# Refining a minibinder against a phosphoesterase

Target phosphoesterase: MTRIGLLSDTHSYWDDRYAEYFSECDEIWHAGDICSVALAEKLNEIAPLQAVCGNCDGGDLRRMYPQILRFKCEDADVLIKHIGGYPGHYDRSIAARLYASPPDLFISGHSHILKIQYDPTLSCLHINPGAAGIQGWQQVRTLVRFTVEGKRFENIEVIELGERSASKKGC

Starting minibinder: VLTLKINPLSPDEFIATMTYRNGGQTITHTLIVRRRRNGDDDDDVFVVEFTDDVDSSLSSMSEETRERFLRLLRRAFDIIVALPQ

Computed backbone of the complex, before any changes:
Amino acid sequence: MTRIGLLSDTHSYWDDRYAEYFSECDEIWHAGDICSVALAEKLNEIAPLQAVCGNCDGGDLRRMYPQILRFKCEDADVLIKHIGGYPGHYDRSIAARLYASPPDLFISGHSHILKIQYDPTLSCLHINPGAAGIQGWQQVRTLVRFTVEGKRFENIEVIELGERSASKKGC
Amino acid sequence: VLTLKINPLSPDEFIATMTYRNGGQTITHTLIVRRRRNGDDDDDVFVVEFTDDVDSSLSSMSEETRERFLRLLRRAFDIIVALPQ
């Protein structure tokens, strides 16, 4: 059993509650638009960080993290890509890969919209954890936690951190 | 902070736990969501039952907190419908 803390689109904004809610996680996964090396380093101090670069990530972050990340967690095959779309409407940059070699879990970000959806054609769970940062047009900040056991994704938690009070450009 | 946790009990039965803070206290509401299959067609019906007195808690929440709670309730339903059996 592996306990996962999942977030996306932090846009350089650090919230002490990331540490609070991920303190018991075995791994942290970030779906892109990190926008700060310091933020990535702080997350990695809490637990080992798996991350991808998003459209706003540049400089040192592009040297530290890939644009597409695929790995095993327990027995589950996990694919993370920042601009990935959702079931039935996968982004053109990843769709062929998803249909040719479906993962058990596909994670994306970018839209800042929390969505958890199963694709029965691919037998693949899709998660977009929404935005954890304060930047963007979406009103609600979110984190996701879950456990991986074998190929199963269990104990799914959505943590709503609150409304975005001001727009700040982190990237 | 509002949290929502979804746990399957069976292919057709789910527990959703919603937690929020009120005056430094953590308050938790629990509901059971049951899928009922409609005869010969593919239209599933979901029945929601609160296991506690959520109506009293909703009345005491601020309007902002109540709106966020109801949004998380809708998310719980959407997630449950989308999860594999």

All structures and binding effects here were computed rather than measured, and they may be mistaken.

## Trial 1: L4Y and R71I

With L4Y and R71I, the binder's affinity was predicted to fall. Leu4, in its first strand, had made backbone hydrogen bonds with target Val158. Arg71, in its second helix, had rested against target Val140 and formed a salt bridge with Glu160. The variant had no reliable bound structure, so tyrosine's bulk and the lost charge were both possible causes. The starting design remained the parent.

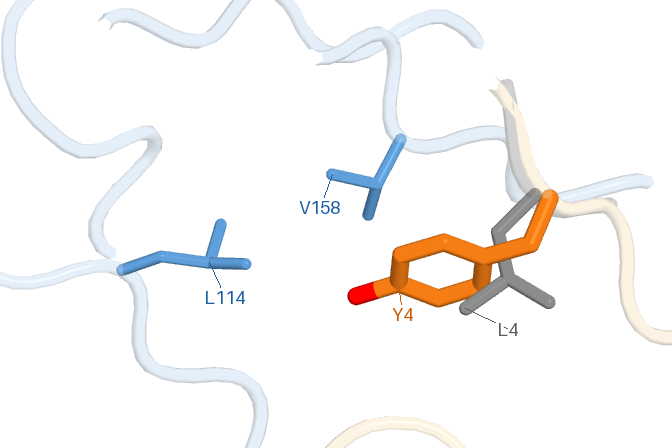
L4Y beside target Leu114 and Val158, with the old side chain gray, the new one orange and target residues blue. The close-ups each come from a single predicted structure, whose polar contacts are dashed; the text follows the consensus of the predictions, so the two can differ.

## Trial 2: P8R

P8R seemed to enhance predicted affinity greatly. Pro8, in the first strand, had no lasting contact with the target. Arginine reached target Glu154 and formed a salt bridge, despite the like charge of target Arg152 nearby. Binder Ile79 also settled against target Ile156. The charge pairing probably helped, as may replacing proline, which lacks a backbone NH and suits strands poorly. This variant became the parent.

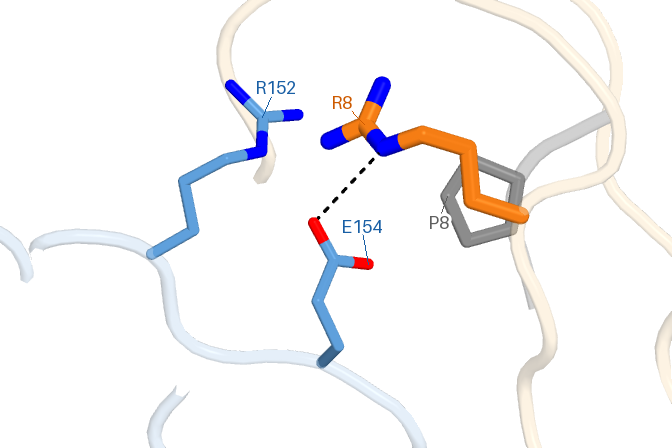
P8R with target Arg152 and Glu154.

## Trial 3: L4K and P84V

Predicted binding after L4K and P84V was sharply reduced. Leu4 had paired with target Val158, and Pro84, in the binder's terminal loop, had leaned on target Tyr118. No dependable complex emerged. A charge beside hydrophobic Val158 could be costly, as could losing proline's rigidity, but the effects were inseparable. Both changes were dropped.

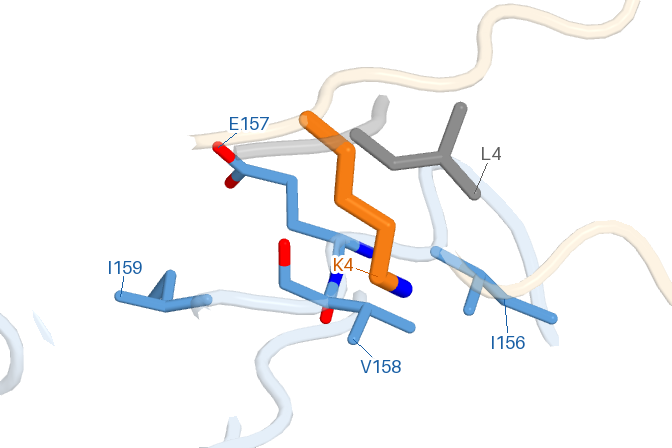
L4K, overlaid on the parent's pose, with target Ile156, Glu157, Val158 and Ile159.

## Trial 4: R8H

When the binder carried R8H, its predicted affinity fell steeply. Histidine, shorter and mostly uncharged, lost the salt bridge to target Glu154 and found no other steady partner. Binder Thr3 and Ile79 also slipped off target Ile159 and Ile156, respectively. This suggested that arginine's reach and charge mattered beyond the removal of proline. Arg8 stayed.

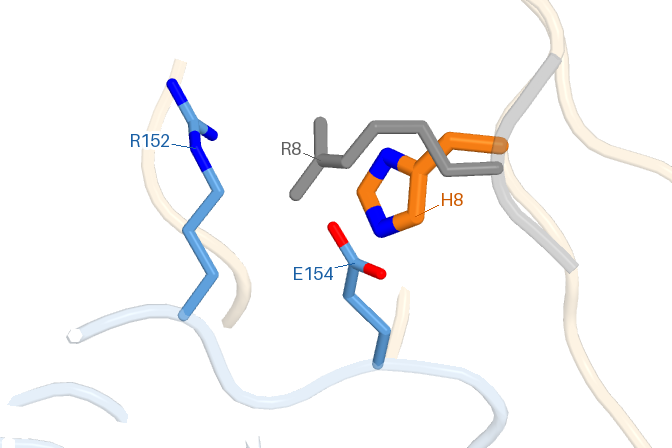
R8H with target Arg152 and Glu154.

## Trial 5: L83W

L83W appeared to diminish modelled affinity greatly. Leu83, in the terminal loop, had only grazed target Phe153 and Ile156. Tryptophan lay against Ile156, but binder Ile79 lost its own contact with that residue. The large ring may have displaced an existing interaction instead of filling empty space. The parent was kept.

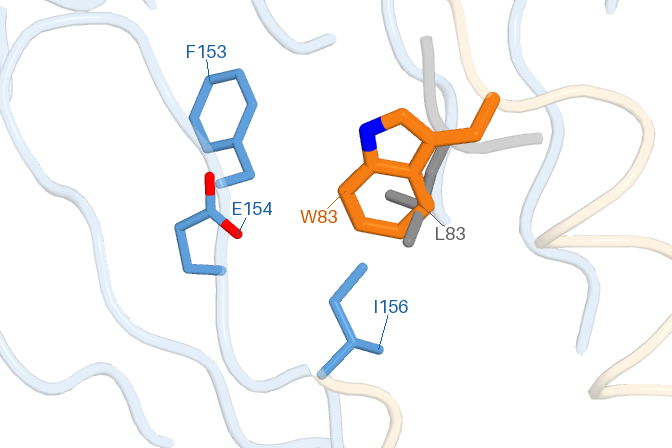
L83W with target Phe153, Glu154 and Ile156.

## Trial 6: K5I and Q85R

Binding after K5I and Q85R was predicted to be reduced. In the first strand, isoleucine lay against target Glu157 as Lys5 had, while the binder's last residue still just brushed target Arg152. These similar contacts explained little. Removing a positive charge beside glutamate, or adding one near arginine, might have hurt. Neither change was retained.

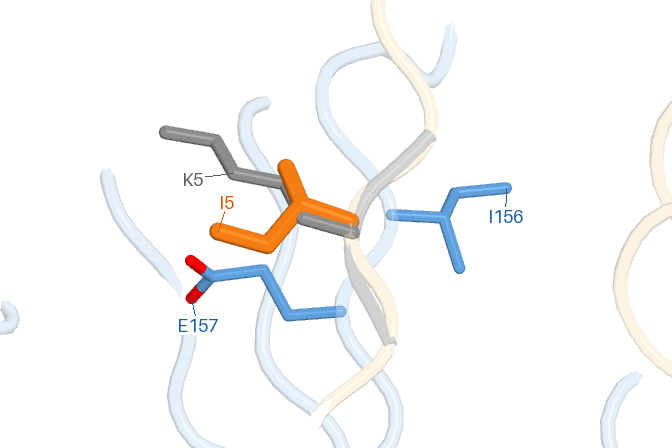
K5I with target Ile156 and Glu157.

## Trial 7: A82S

With A82S, the binder's affinity was expected to rise. Ala82, in the second helix, had touched target Ile116 and Gln117. Serine kept the Gln117 contact and hydrogen-bonded to the backbone of target Tyr118, so a small hydroxyl apparently suited this strand edge. Binder Leu4 also closed onto target Val158. The gain came even though Arg8 lost its salt bridge and Ile79 left target Ile156, showing that neither contact was indispensable in the models. This became the new parent.

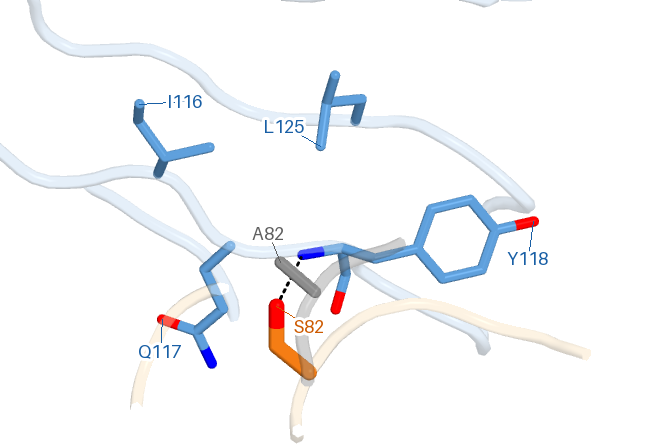
A82S with target Ile116, Gln117, Tyr118 and Leu125.

## Trial 8: L4G and E64D

L4G with E64D seemed to weaken predicted binding severely. Glycine preserved the backbone pairing with target Val158 but had no side chain to press against it, although binder Leu72 now touched that valine. In the second helix, Asp64 remained near the like-charged target Glu163, as Glu64 had been. Lost packing and a floppier strand were plausible causes, though aspartate also favors helices less than glutamate does. The pair was discarded.

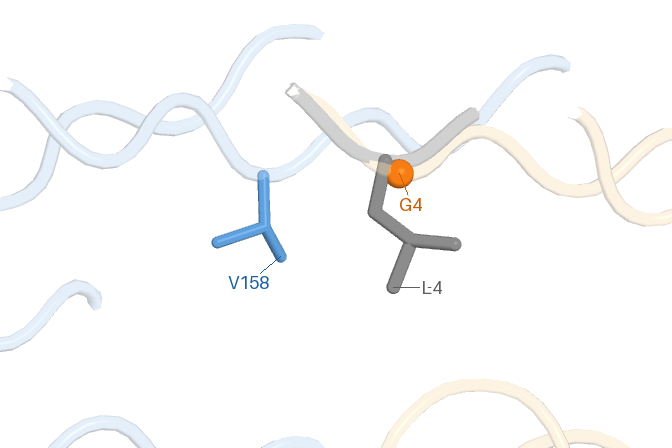
L4G with target Val158.

## Trial 9: D43P and R75K

Computed binding after D43P and R75K was improved. Binder loop position 43 had no stable target contact before or after. In the second helix, Lys75 lay against target Leu114 like Arg75, but without arginine's hydrogen bond to its backbone. The contacts did not account for the gain; proline may have stiffened the loop, or the slimmer lysine may have fitted better. Both changes entered the parent.

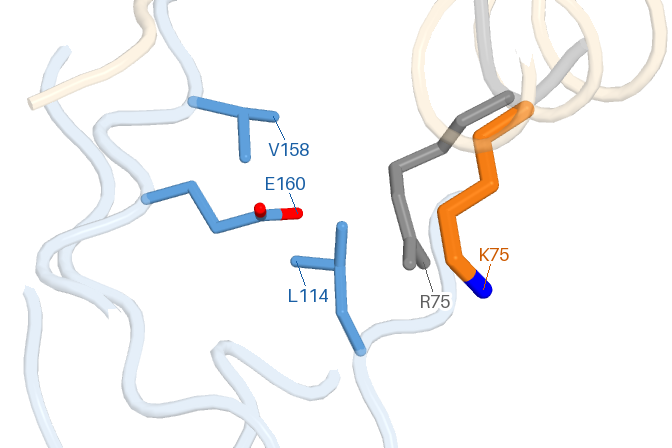
R75K with target Leu114, Val158 and Glu160.

## Trial 10: L2Y and R8P

When the binder carried L2Y and R8P, its modelled affinity fell. Tyr2 kept the first strand's backbone pairing with target Glu160. Arg8 had by now only skimmed target Glu154, and proline made no steady contact. Binder Leu4 lost its packing on target Val158, and Asn7 its hydrogen bond to target Asn155. Restoring proline undid an earlier gain, making it a likely contributor, but tyrosine's share was unknown. The parent stood.

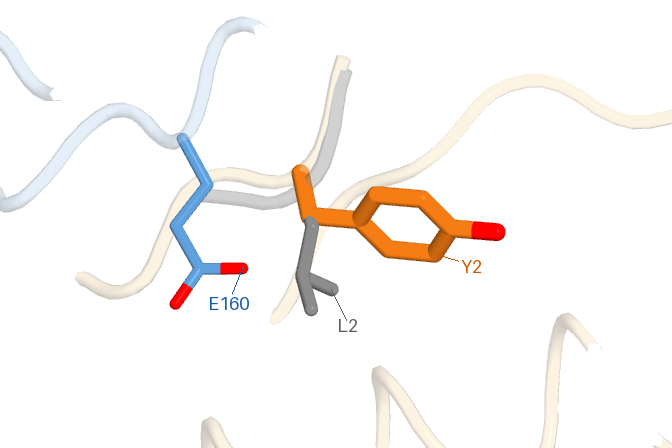
L2Y with target Glu160.

## Trial 11: T3F and P84W

T3F with P84W appeared to diminish predicted affinity. Thr3 had made only glancing contact with the target strand, whereas phenylalanine reached target Tyr21 and Ile159. Trp84, however, lost proline's contact with target Tyr118, which binder Gln85 took up. The rearranged tail may have outweighed any benefit at position 3, though neither change was tested alone. Both were dropped.

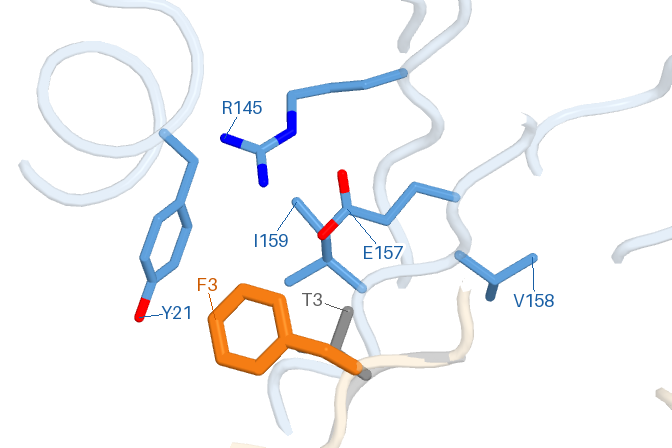
T3F with target Tyr21, Arg145, Glu157, Val158 and Ile159.

## Trial 12: L4I and S82A

Predicted binding after L4I and S82A was greatly reduced. Ile4 maintained the backbone pairing with target Val158 but lost the side-chain packing, perhaps because isoleucine branches closer to the backbone than leucine. Ala82 regained contact with target Ile116 but gave up serine's hydrogen bond to Tyr118. Either loss could have contributed, and the return of the salt bridge between binder Arg8 and target Glu154 did not compensate. The parent was unchanged.

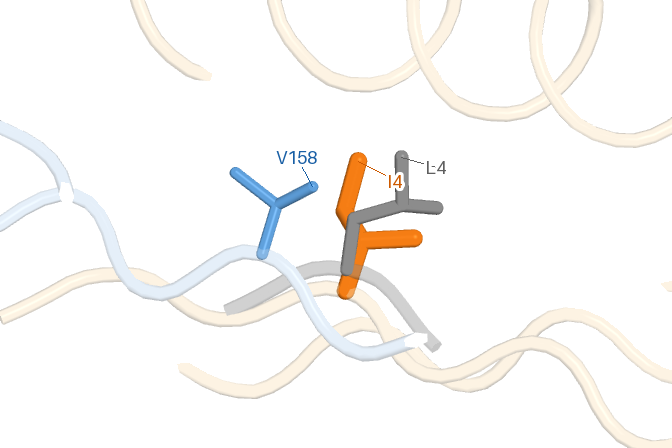
L4I with target Val158.

## Trial 13: E64R and L72E

With E64R and L72E, affinity was predicted to fall steeply. Position 64 merely traded a faint contact with target Glu163 for one with Cys171. In the same helix, Leu72 had covered target Val158, whereas glutamate sat against target Glu160, bringing negative charges together. Binder Leu4 also lost its packing on Val158, and Ser82 switched its hydrogen bond from target Tyr118 to Ile116. Swapping a hydrophobic contact for repulsion seemed the likelier cause, although it was not isolated. Neither change was kept.

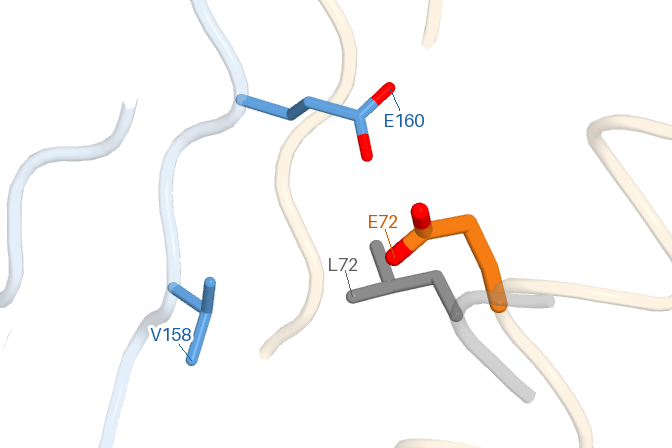
L72E with target Val158 and Glu160.

## Trial 14: L2I and T3I

L2I with T3I seemed to enhance computed affinity. Ile2 preserved the backbone pairing with target Glu160. Ile3 nestled against target Ile159, which threonine had scarcely touched, and binder Val1 gained contact with target Leu161. Isoleucine favors strands and offers more nonpolar surface than threonine, so the pair may have steadied the strand while improving its fit. Both changes were carried into the parent.

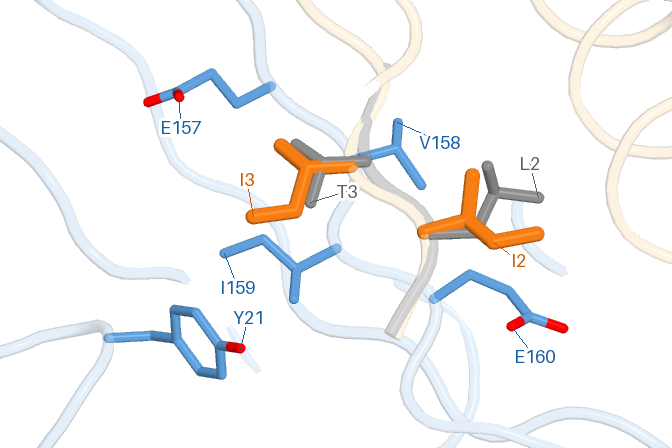
L2I and T3I with target Tyr21, Glu157, Val158, Ile159 and Glu160.

## Trial 15: K5R

Predicted binding after K5R was essentially unchanged. Arginine lay along target Glu157 as lysine had, and added packing and a hydrogen bond with target Asn155. That bond may have done little more than replace one with water. Either long, positive side chain seemed acceptable, and the parent kept Lys5.

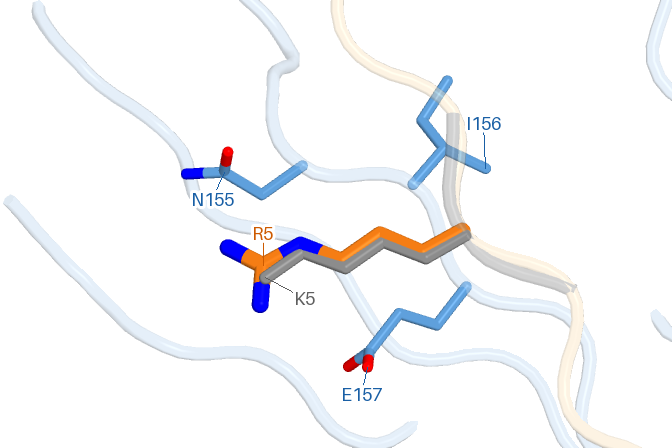
K5R with target Asn155, Ile156 and Glu157.

## Trial 16: R68N

When the binder carried R68N, its expected affinity fell. Arg68 had reached from the second helix to form a salt bridge with target Glu160. The shorter, neutral asparagine made no lasting target contact, which suggested that this position needed length and positive charge. Arg68 was retained.

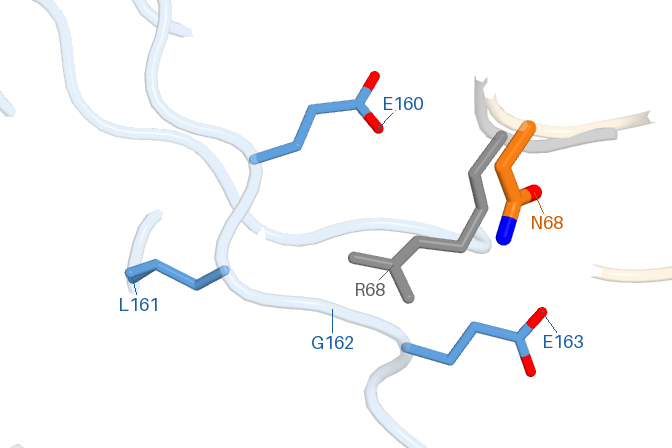
R68N with target Glu160, Leu161, Gly162 and Glu163.

## What the predictions favor

The best design came from trial 14 and carried L2I, T3I, P8R, D43P, R75K and A82S. It was predicted to bind far better than the starting design, with a confidently modelled interface.

Final minibinder: VIILKINRLSPDEFIATMTYRNGGQTITHTLIVRRRRNGDDDPDVFVVEFTDDVDSSLSSMSEETRERFLRLLRKAFDIIVSLPQ

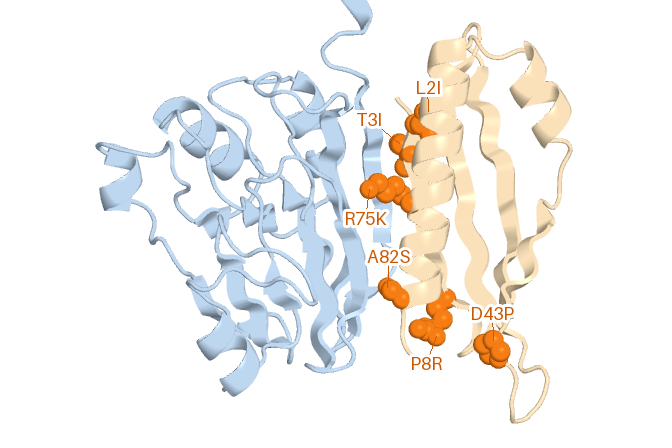
The final complex, with the target pale blue, the binder pale orange and side chains that differ from the start as orange spheres.

The predictions favor a binder strand whose positions 2, 4 and 6 pair through the backbone with target Glu160, Val158 and Ile156. Hydrophobic side chains support it: Val1 on target Leu161, Ile3 on Ile159, and Leu4, joined by Leu72, on Val158. Every replacement of Leu4 fared worse, though each came with a second change.

Long, positive side chains are favored near the target's glutamates: lysine or arginine at binder position 5 beside Glu157, arginine at 68 for Glu160, and arginine at 8, although its bridge to Glu154 did not persist. Along the target's other contact stretch, the models favor binder Lys75 at Leu114, Ile79 at Ile116, a small hydrogen-bonding Ser82 at the Tyr118 backbone, and Pro84 against Tyr118.

The predictions argue against tryptophan at binder position 83, proline or histidine at 8, and a short, neutral residue at 68. Less certainly, they discourage replacing Pro84 or placing a negative charge at 72, beside target Glu160.